Researcher: The target is a DUF5615 domain-containing protein from Alphaproteobacteria.

Target sequence: MKFLIDANLPDQLTREFVDAGHECTHVETILPRYSPDTTIARIANETGAVVVSRDSDYAQFSRDGLLTAPLIWVRLGNLRRAALAAAIRSRLPAIINSIEAGERIIVIR

Starting minibinder: MSEEEFEQYLRDLFKYFIILLRRAIKTGKISPKEGAEYLEDAIQLFENDPELFIPFVAYFEEENS

In silico complex, binder last:
């Protein structure tokens, strides 16, 4: 499975997806800083990558049909890098199962 | 598990985290500054988000033991 991590999440999260056997790219490795959310959504649709973001705009894009790729919507508050990585690592099997079951928006709280 | 048993489990887990943290600093796996940051996160989670504290200790153990 392919994952695309938005700029509002730390680059460190890519390792959690890669260690689980997936492809993962952080947007800042392929796009200029402050690239529009719509550009990121278009790339996710074209590549089949699951978007991983804190930003509610992607949930709206999904409801509006602008984002057709699945979304992992991270709503874990102000966790620092390690706590955030820990939360993602522990939930990742369930997240993958939800995506495979056809869920389009997976909220992590 | 009862609420009281769960609270005791969290306290025991926090004690275990402190053992891991002290060892990681002593053996140089992390710096004292990194250790302070981990401790700050652990306290925040233990107090406010106990369900996130459990995977945090597991993560720390995997990364720094």
């Amino acid at each position: 499975m392919k994952f695309l991590i938005d700029a509002n999440l730390p680059d460190q999260l890519t390792r959690e997806f890669v260690d689980a056997g997936h492809e993962c790219t952080h947007v800042e490795t392929i796009l200029p800083r402050y690239s529009p959310d719509t550009t990121i959504a278009r790339i996710a649709n074209e590549t089949g990558a699951v978007v991983v973001s804190r930003d509610s705009d992607y949930a709206q894009f999904s409801r509006d049909g602008l984002l057709t790729a699945p979304l992992i919507w991270v709503r874990l508050g102000n966790l620092r890098r390690a706590a955030l990585a820990a939360a993602i690592r522990s939930r990742l099997p369930a997240i993958i199962n939800s995506i495979e079951a056809g869920e389009r928006i997976i909220v992590i709280r | 598990m009862s609420e009281e048993e769960f609270e005791q489990y969290l306290r025991d887990l926090f004690k275990y985290f402190i053992i891991l943290l002290r060892r990681a600093i002593k053996t140089g796996k992390i710096s004292p500054k990194e250790g302070a940051e981990y401790l700050e996160d652990a306290i925040q989670l233990f107090e406010n988000d106990p369900e996130l504290f459990i995977p945090f200790v597991a993560y720390f153990e995997e990364e720094n033991s």

All structures and binding effects here come from computation rather than measurement.

What does p.Ala58Lys do in the binder's third helix, where the alanine has no steady target contact?

Modeller: The variant ranks higher and becomes the current lead. Lysine makes no steady contact either, so the contacts don't explain the gain.

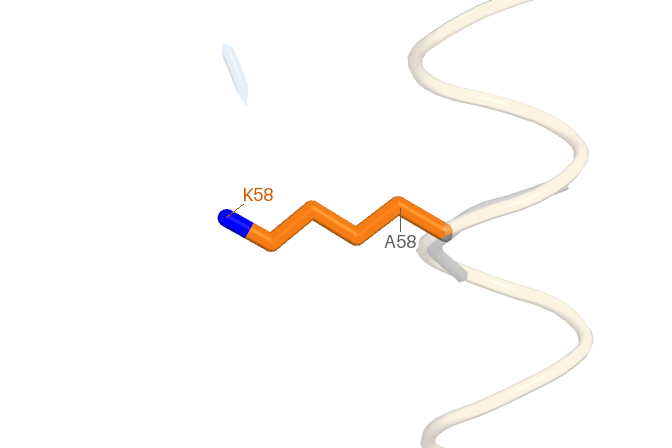
The p.Ala58Lys site, with no target residue near enough to draw; close-ups show old side chains in gray, new ones in orange and target residues in blue. Dashes in these pictures mark polar contacts in a single prediction; the text goes by what most predictions agree on, which may be fewer bonds.

Researcher: Next door, binder Tyr59 hydrogen-bonds to the target's Gln12 and packs against Ala82, Ala85, Ala86 and Arg89. What about p.Tyr59Glu?

Modeller: It is predicted to be severely damaging, leaving no reliable binding pose. Glutamate probably cannot replace a broad ring over that nonpolar, alanine-rich surface.

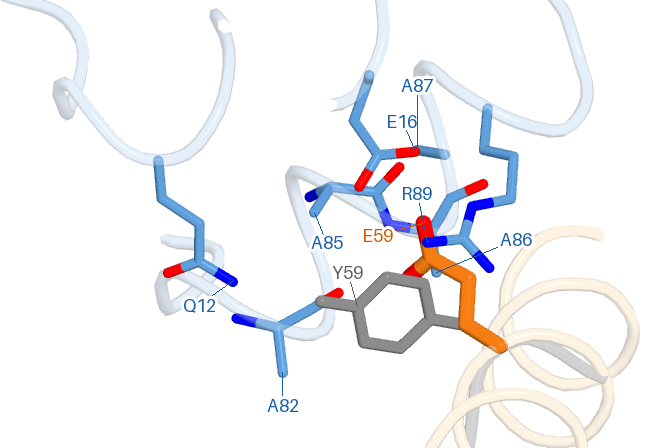
p.Tyr59Glu, overlaid on the earlier pose, with target Gln12, Ala82, Ala85, Ala86 and Arg89.

Researcher: How does p.Phe56Leu fare? That third-helix phenylalanine rests on target Ala82 and Ala83.

Modeller: It outperforms the current lead in silico and takes its place. Leucine keeps only the Ala83 contact, so a smaller hydrophobic side chain may simply fit more comfortably.

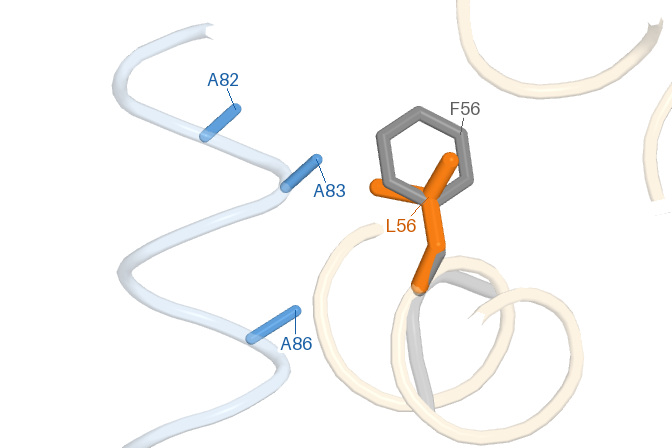
p.Phe56Leu beside target Ala82, Ala83 and Ala86.

Researcher: In the binder's second helix, Asp41 packs against the target's loop residue Arg80 and forms a salt bridge with it. And p.Asp41Gln?

Modeller: That ranks lower. Glutamine still packs on Arg80 and hydrogen-bonds to the backbone of target Ala83, while binder Leu56 gains contact with Ala82. Those additions apparently don't make up for the lost negative charge.

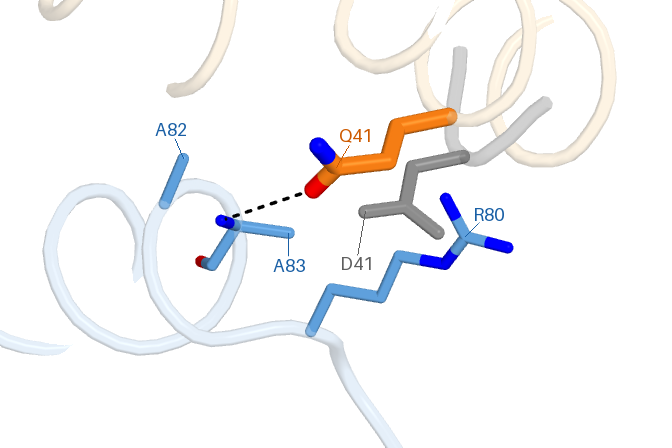
p.Asp41Gln with target Arg80, Ala82 and Ala83.

Researcher: What follows from p.Glu62Gly, where the third-helix glutamate forms a salt bridge with target Arg89?

Modeller: The variant underperforms badly in silico. Glycine has no steady contact, although binder Glu40 and Asp41 add contacts with target Arg80, and binder Leu45 packs on Leu79. Losing the bridge probably hurts, and glycine may also loosen the helix.

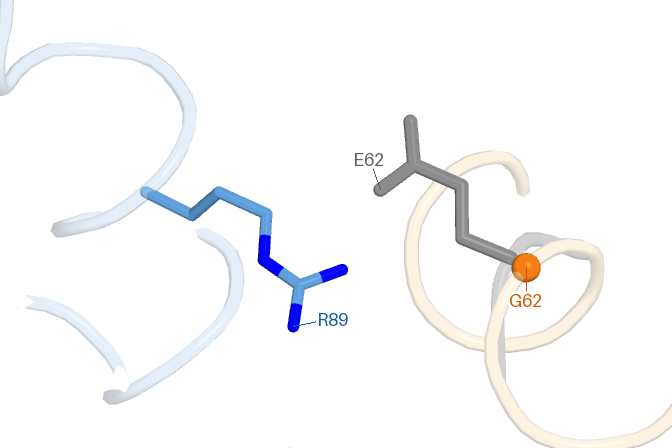
p.Glu62Gly opposite target Arg89.

Researcher: Binder Glu37, in the second helix, packs against target Arg80 and shares a backbone hydrogen bond with it. How about p.Glu37Lys?

Modeller: It is predicted to be damaging. Lysine only grazes Arg80, plausibly because the two positive charges repel.

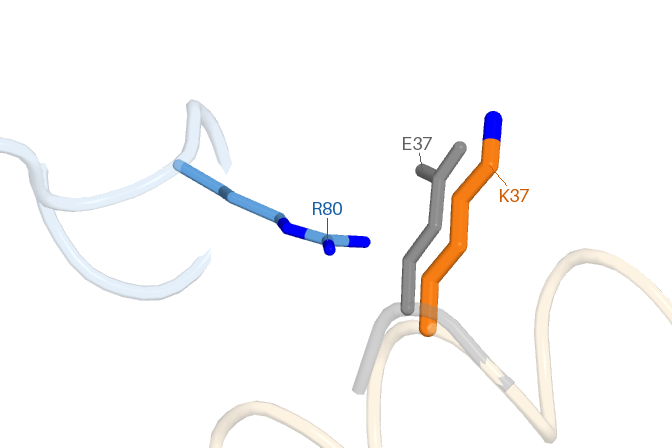
p.Glu37Lys near target Arg80.

Researcher: Further along that helix, Leu45 just brushes target Leu79 and Ala83. What does p.Leu45Ile do?

Modeller: It ranks lower. Isoleucine touches both just as lightly, while binder Asp41 gains a hydrogen bond to Arg80's backbone and binder Gln44 packs on Leu79. The contacts don't account for the drop; isoleucine's branching near the backbone may suit the helix less.

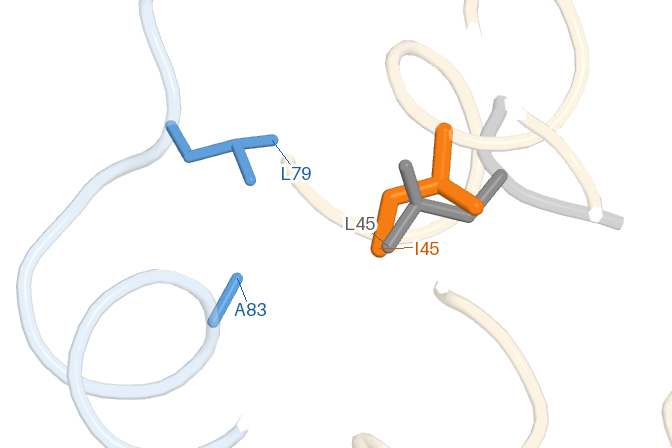
p.Leu45Ile with target Leu79 and Ala83.

Researcher: Back at binder Asp41, with its packing and salt bridge to target Arg80, what about p.Asp41Arg?

Modeller: This ranks far lower, and no dependable pose emerges. An arginine facing an arginine likely turns attraction into repulsion.

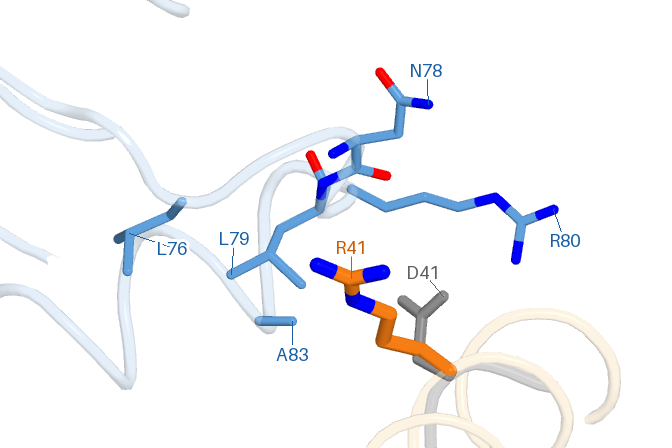
p.Asp41Arg, overlaid on the earlier pose, with target Leu79, Arg80 and Ala83.

Researcher: Its neighbour in the binder, Glu40, also forms a salt bridge with target Arg80. How does p.Glu40Trp compare?

Modeller: It underperforms the current lead in silico. Tryptophan finds no steady contact, so it seems to give up a charge pair for nothing in return.

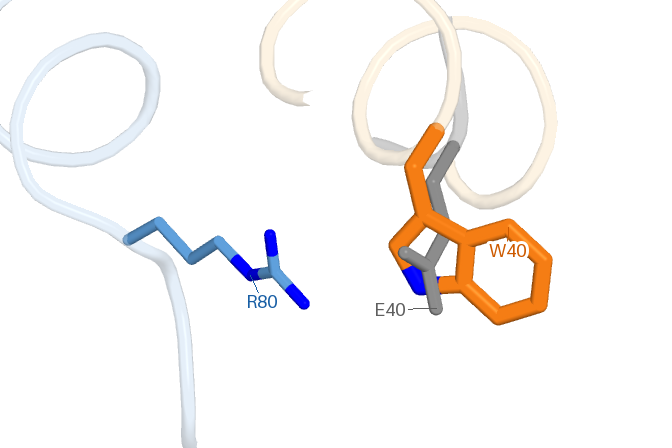
p.Glu40Trp near target Arg80.

Researcher: Binder Leu56 currently packs against target Ala83. What happens with p.Leu56Tyr?

Modeller: The substitution is predicted to be damaging, even though tyrosine reaches both Ala82 and Ala83, as phenylalanine does. Both rings rank below leucine, suggesting that fit matters more here than covering extra surface.

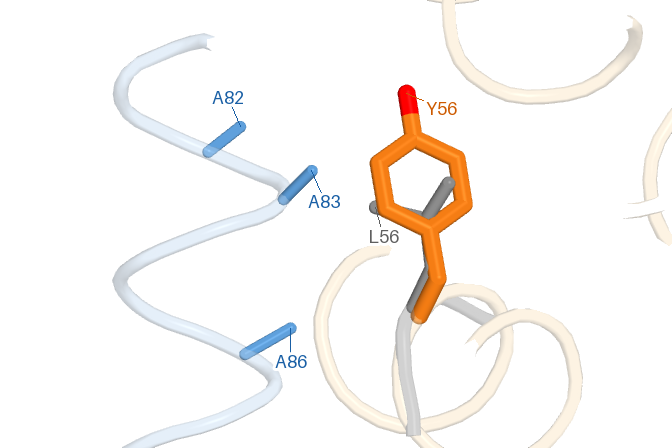
p.Leu56Tyr beside target Ala82, Ala83 and Ala86.

Researcher: And p.Asp41Ser, replacing the binder aspartate that lies against target Arg80 and pairs with its charge?

Modeller: The variant ranks lower. Serine hardly reaches Arg80, and binder Leu56 loses its packing on Ala83. Serine probably lacks both the length and the charge for this site.

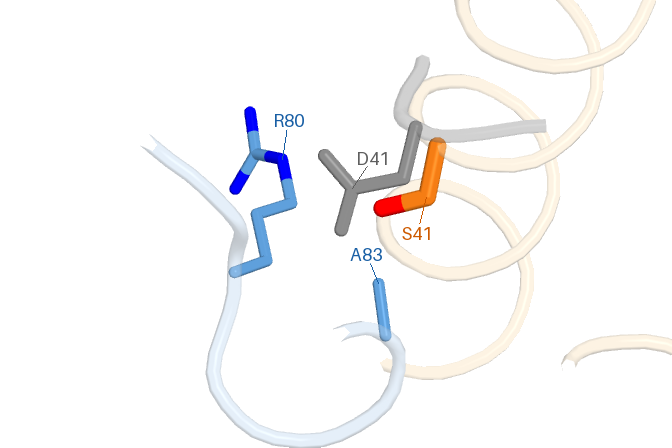
p.Asp41Ser with target Arg80 and Ala83.

Researcher: Near the end of the binder's third helix, Glu63 forms salt bridges with target Arg15 and Arg89. What of p.Glu63Arg?

Modeller: It is predicted to be highly damaging, with no trustworthy pose. A positive charge between two arginines presumably repels both.

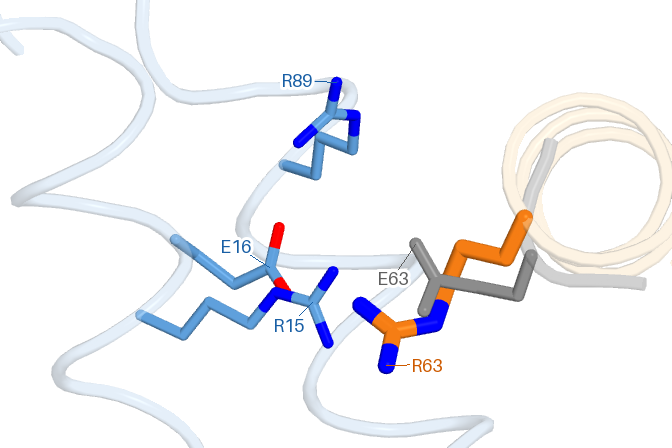
p.Glu63Arg with target Arg15, Glu16 and Arg89.

Researcher: How does p.Glu62Ile do, at the binder's other salt bridge to target Arg89?

Modeller: It underperforms in silico, though less than glycine. Isoleucine makes only glancing contact with Arg89. Both substitutions remove the bridge, which points to the charge being important, and isoleucine may preserve the helix better.

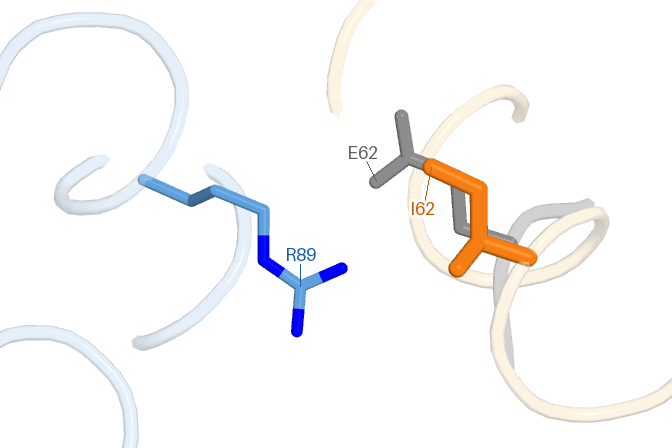
p.Glu62Ile opposite target Arg89.

Researcher: Binder Tyr59 covers the target's alanine patch and Arg89, and hydrogen-bonds to Gln12. What does p.Tyr59Arg give?

Modeller: A far lower rank and no credible pose. With either charge faring so poorly, the site likely depends on tyrosine's ring, and perhaps its hydroxyl.

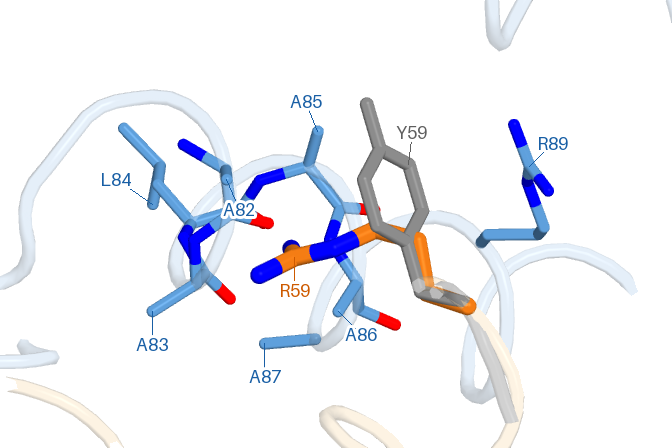
p.Tyr59Arg, overlaid on the earlier pose, with target Ala82, Ala85, Ala86 and Arg89.

Researcher: What about p.Glu63Lys, where the binder's glutamate bridges target Arg15 and Arg89?

Modeller: It underperforms by a wide margin in silico. Lysine forms salt bridges with target Glu16 and Asp19, and binder Tyr59 gains a hydrogen bond to Glu16. But the lysine sits close to the positive Arg89, and the new pairs apparently cannot replace the original ones.

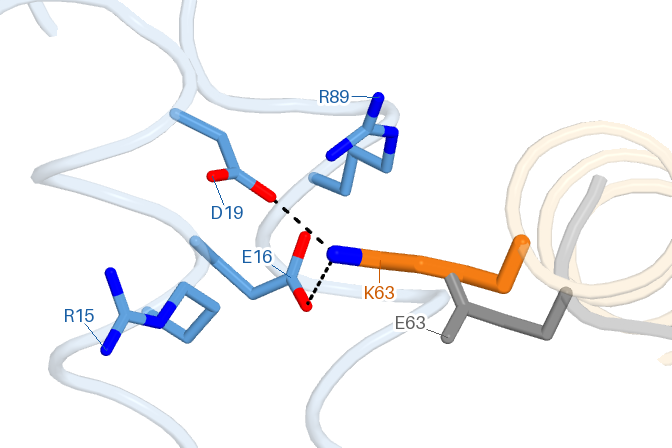
p.Glu63Lys with target Arg15, Glu16, Asp19 and Arg89.

Researcher: How does p.Asp41Glu change things, given the binder aspartate's packing and salt bridge with target Arg80?

Modeller: It is predicted to be advantageous, and this variant becomes the current lead. Glutamate hydrogen-bonds to Arg80's backbone and packs on Arg80 and Ala83, while binder Leu56 gains Ala82. The salt bridge itself is no longer seen. Still, the similarly sized glutamine ranks lower, so the benefit probably requires both reach and negative charge.

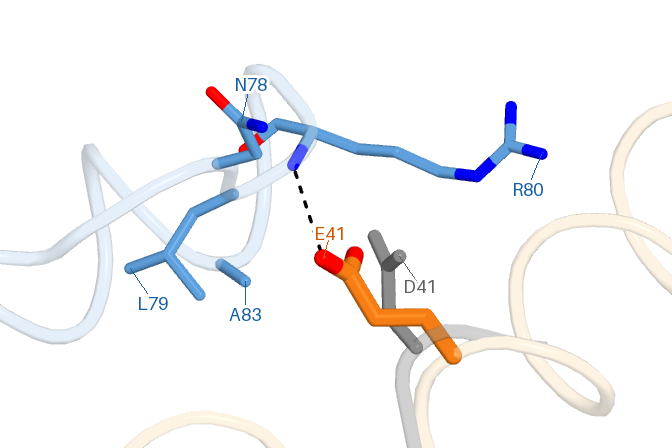
p.Asp41Glu with target Leu79, Arg80 and Ala83.

Researcher: Tyr38, in the binder's second helix, packs against target Ala82. And p.Tyr38Asp?

Modeller: It is predicted to be tolerated, ranking about the same, so the current lead keeps tyrosine. The aspartate and binder Glu37 both form salt bridges with target Arg80, while binder Glu40 loses its own. The gains and losses seem to cancel.

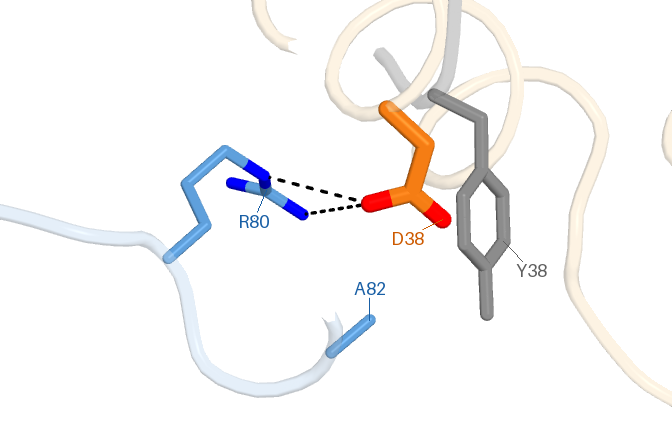
p.Tyr38Asp with target Arg80 and Ala82.

Researcher: Which design comes out best overall?

Modeller: The one carrying p.Ala58Lys, p.Phe56Leu and p.Asp41Glu. It ranks far higher than the starting design, and its interface is predicted with confidence.

Final minibinder: MSEEEFEQYLRDLFKYFIILLRRAIKTGKISPKEGAEYLEEAIQLFENDPELFIPLVKYFEEENS

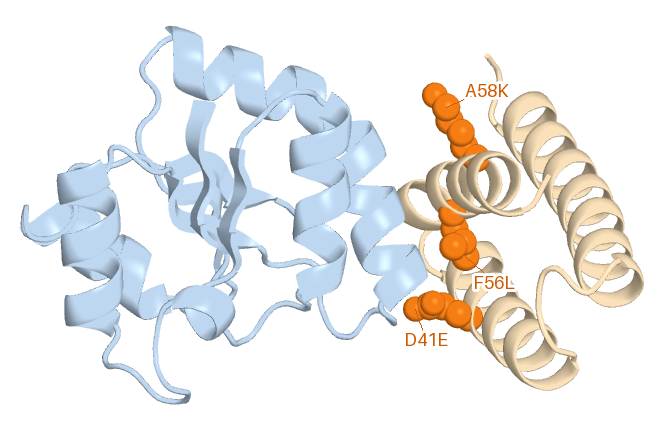
The whole final complex, with the target in pale blue, the binder in pale orange and the substituted side chains as orange spheres.

Researcher: What does this target want from a binder?

Modeller: The predictions favor a hydrophobic centre flanked by acidic side chains. In the centre, binder Tyr59 covers target Ala82, Ala85, Ala86 and Arg89 and hydrogen-bonds to Gln12, while leucine at binder position 56 suits Ala82 and Ala83 better than either aromatic ring tried. Binder Tyr38, Leu52 and Pro55 add packing on target Ala82, Leu79 and Ala86 respectively, though position 38 also accepts aspartate.

On one flank, binder Glu62 pairs with target Arg89, and Glu63 with both Arg15 and Arg89. On the other, target Arg80 favors glutamates at binder positions 37, 40 and 41. Lysine is preferred over alanine at binder position 58, and leucine over isoleucine at 45, for reasons the contacts leave open.

The predictions argue against removing those acids, and most strongly against positive charge at binder positions 41 and 63, either charge at 59, and glycine at 62.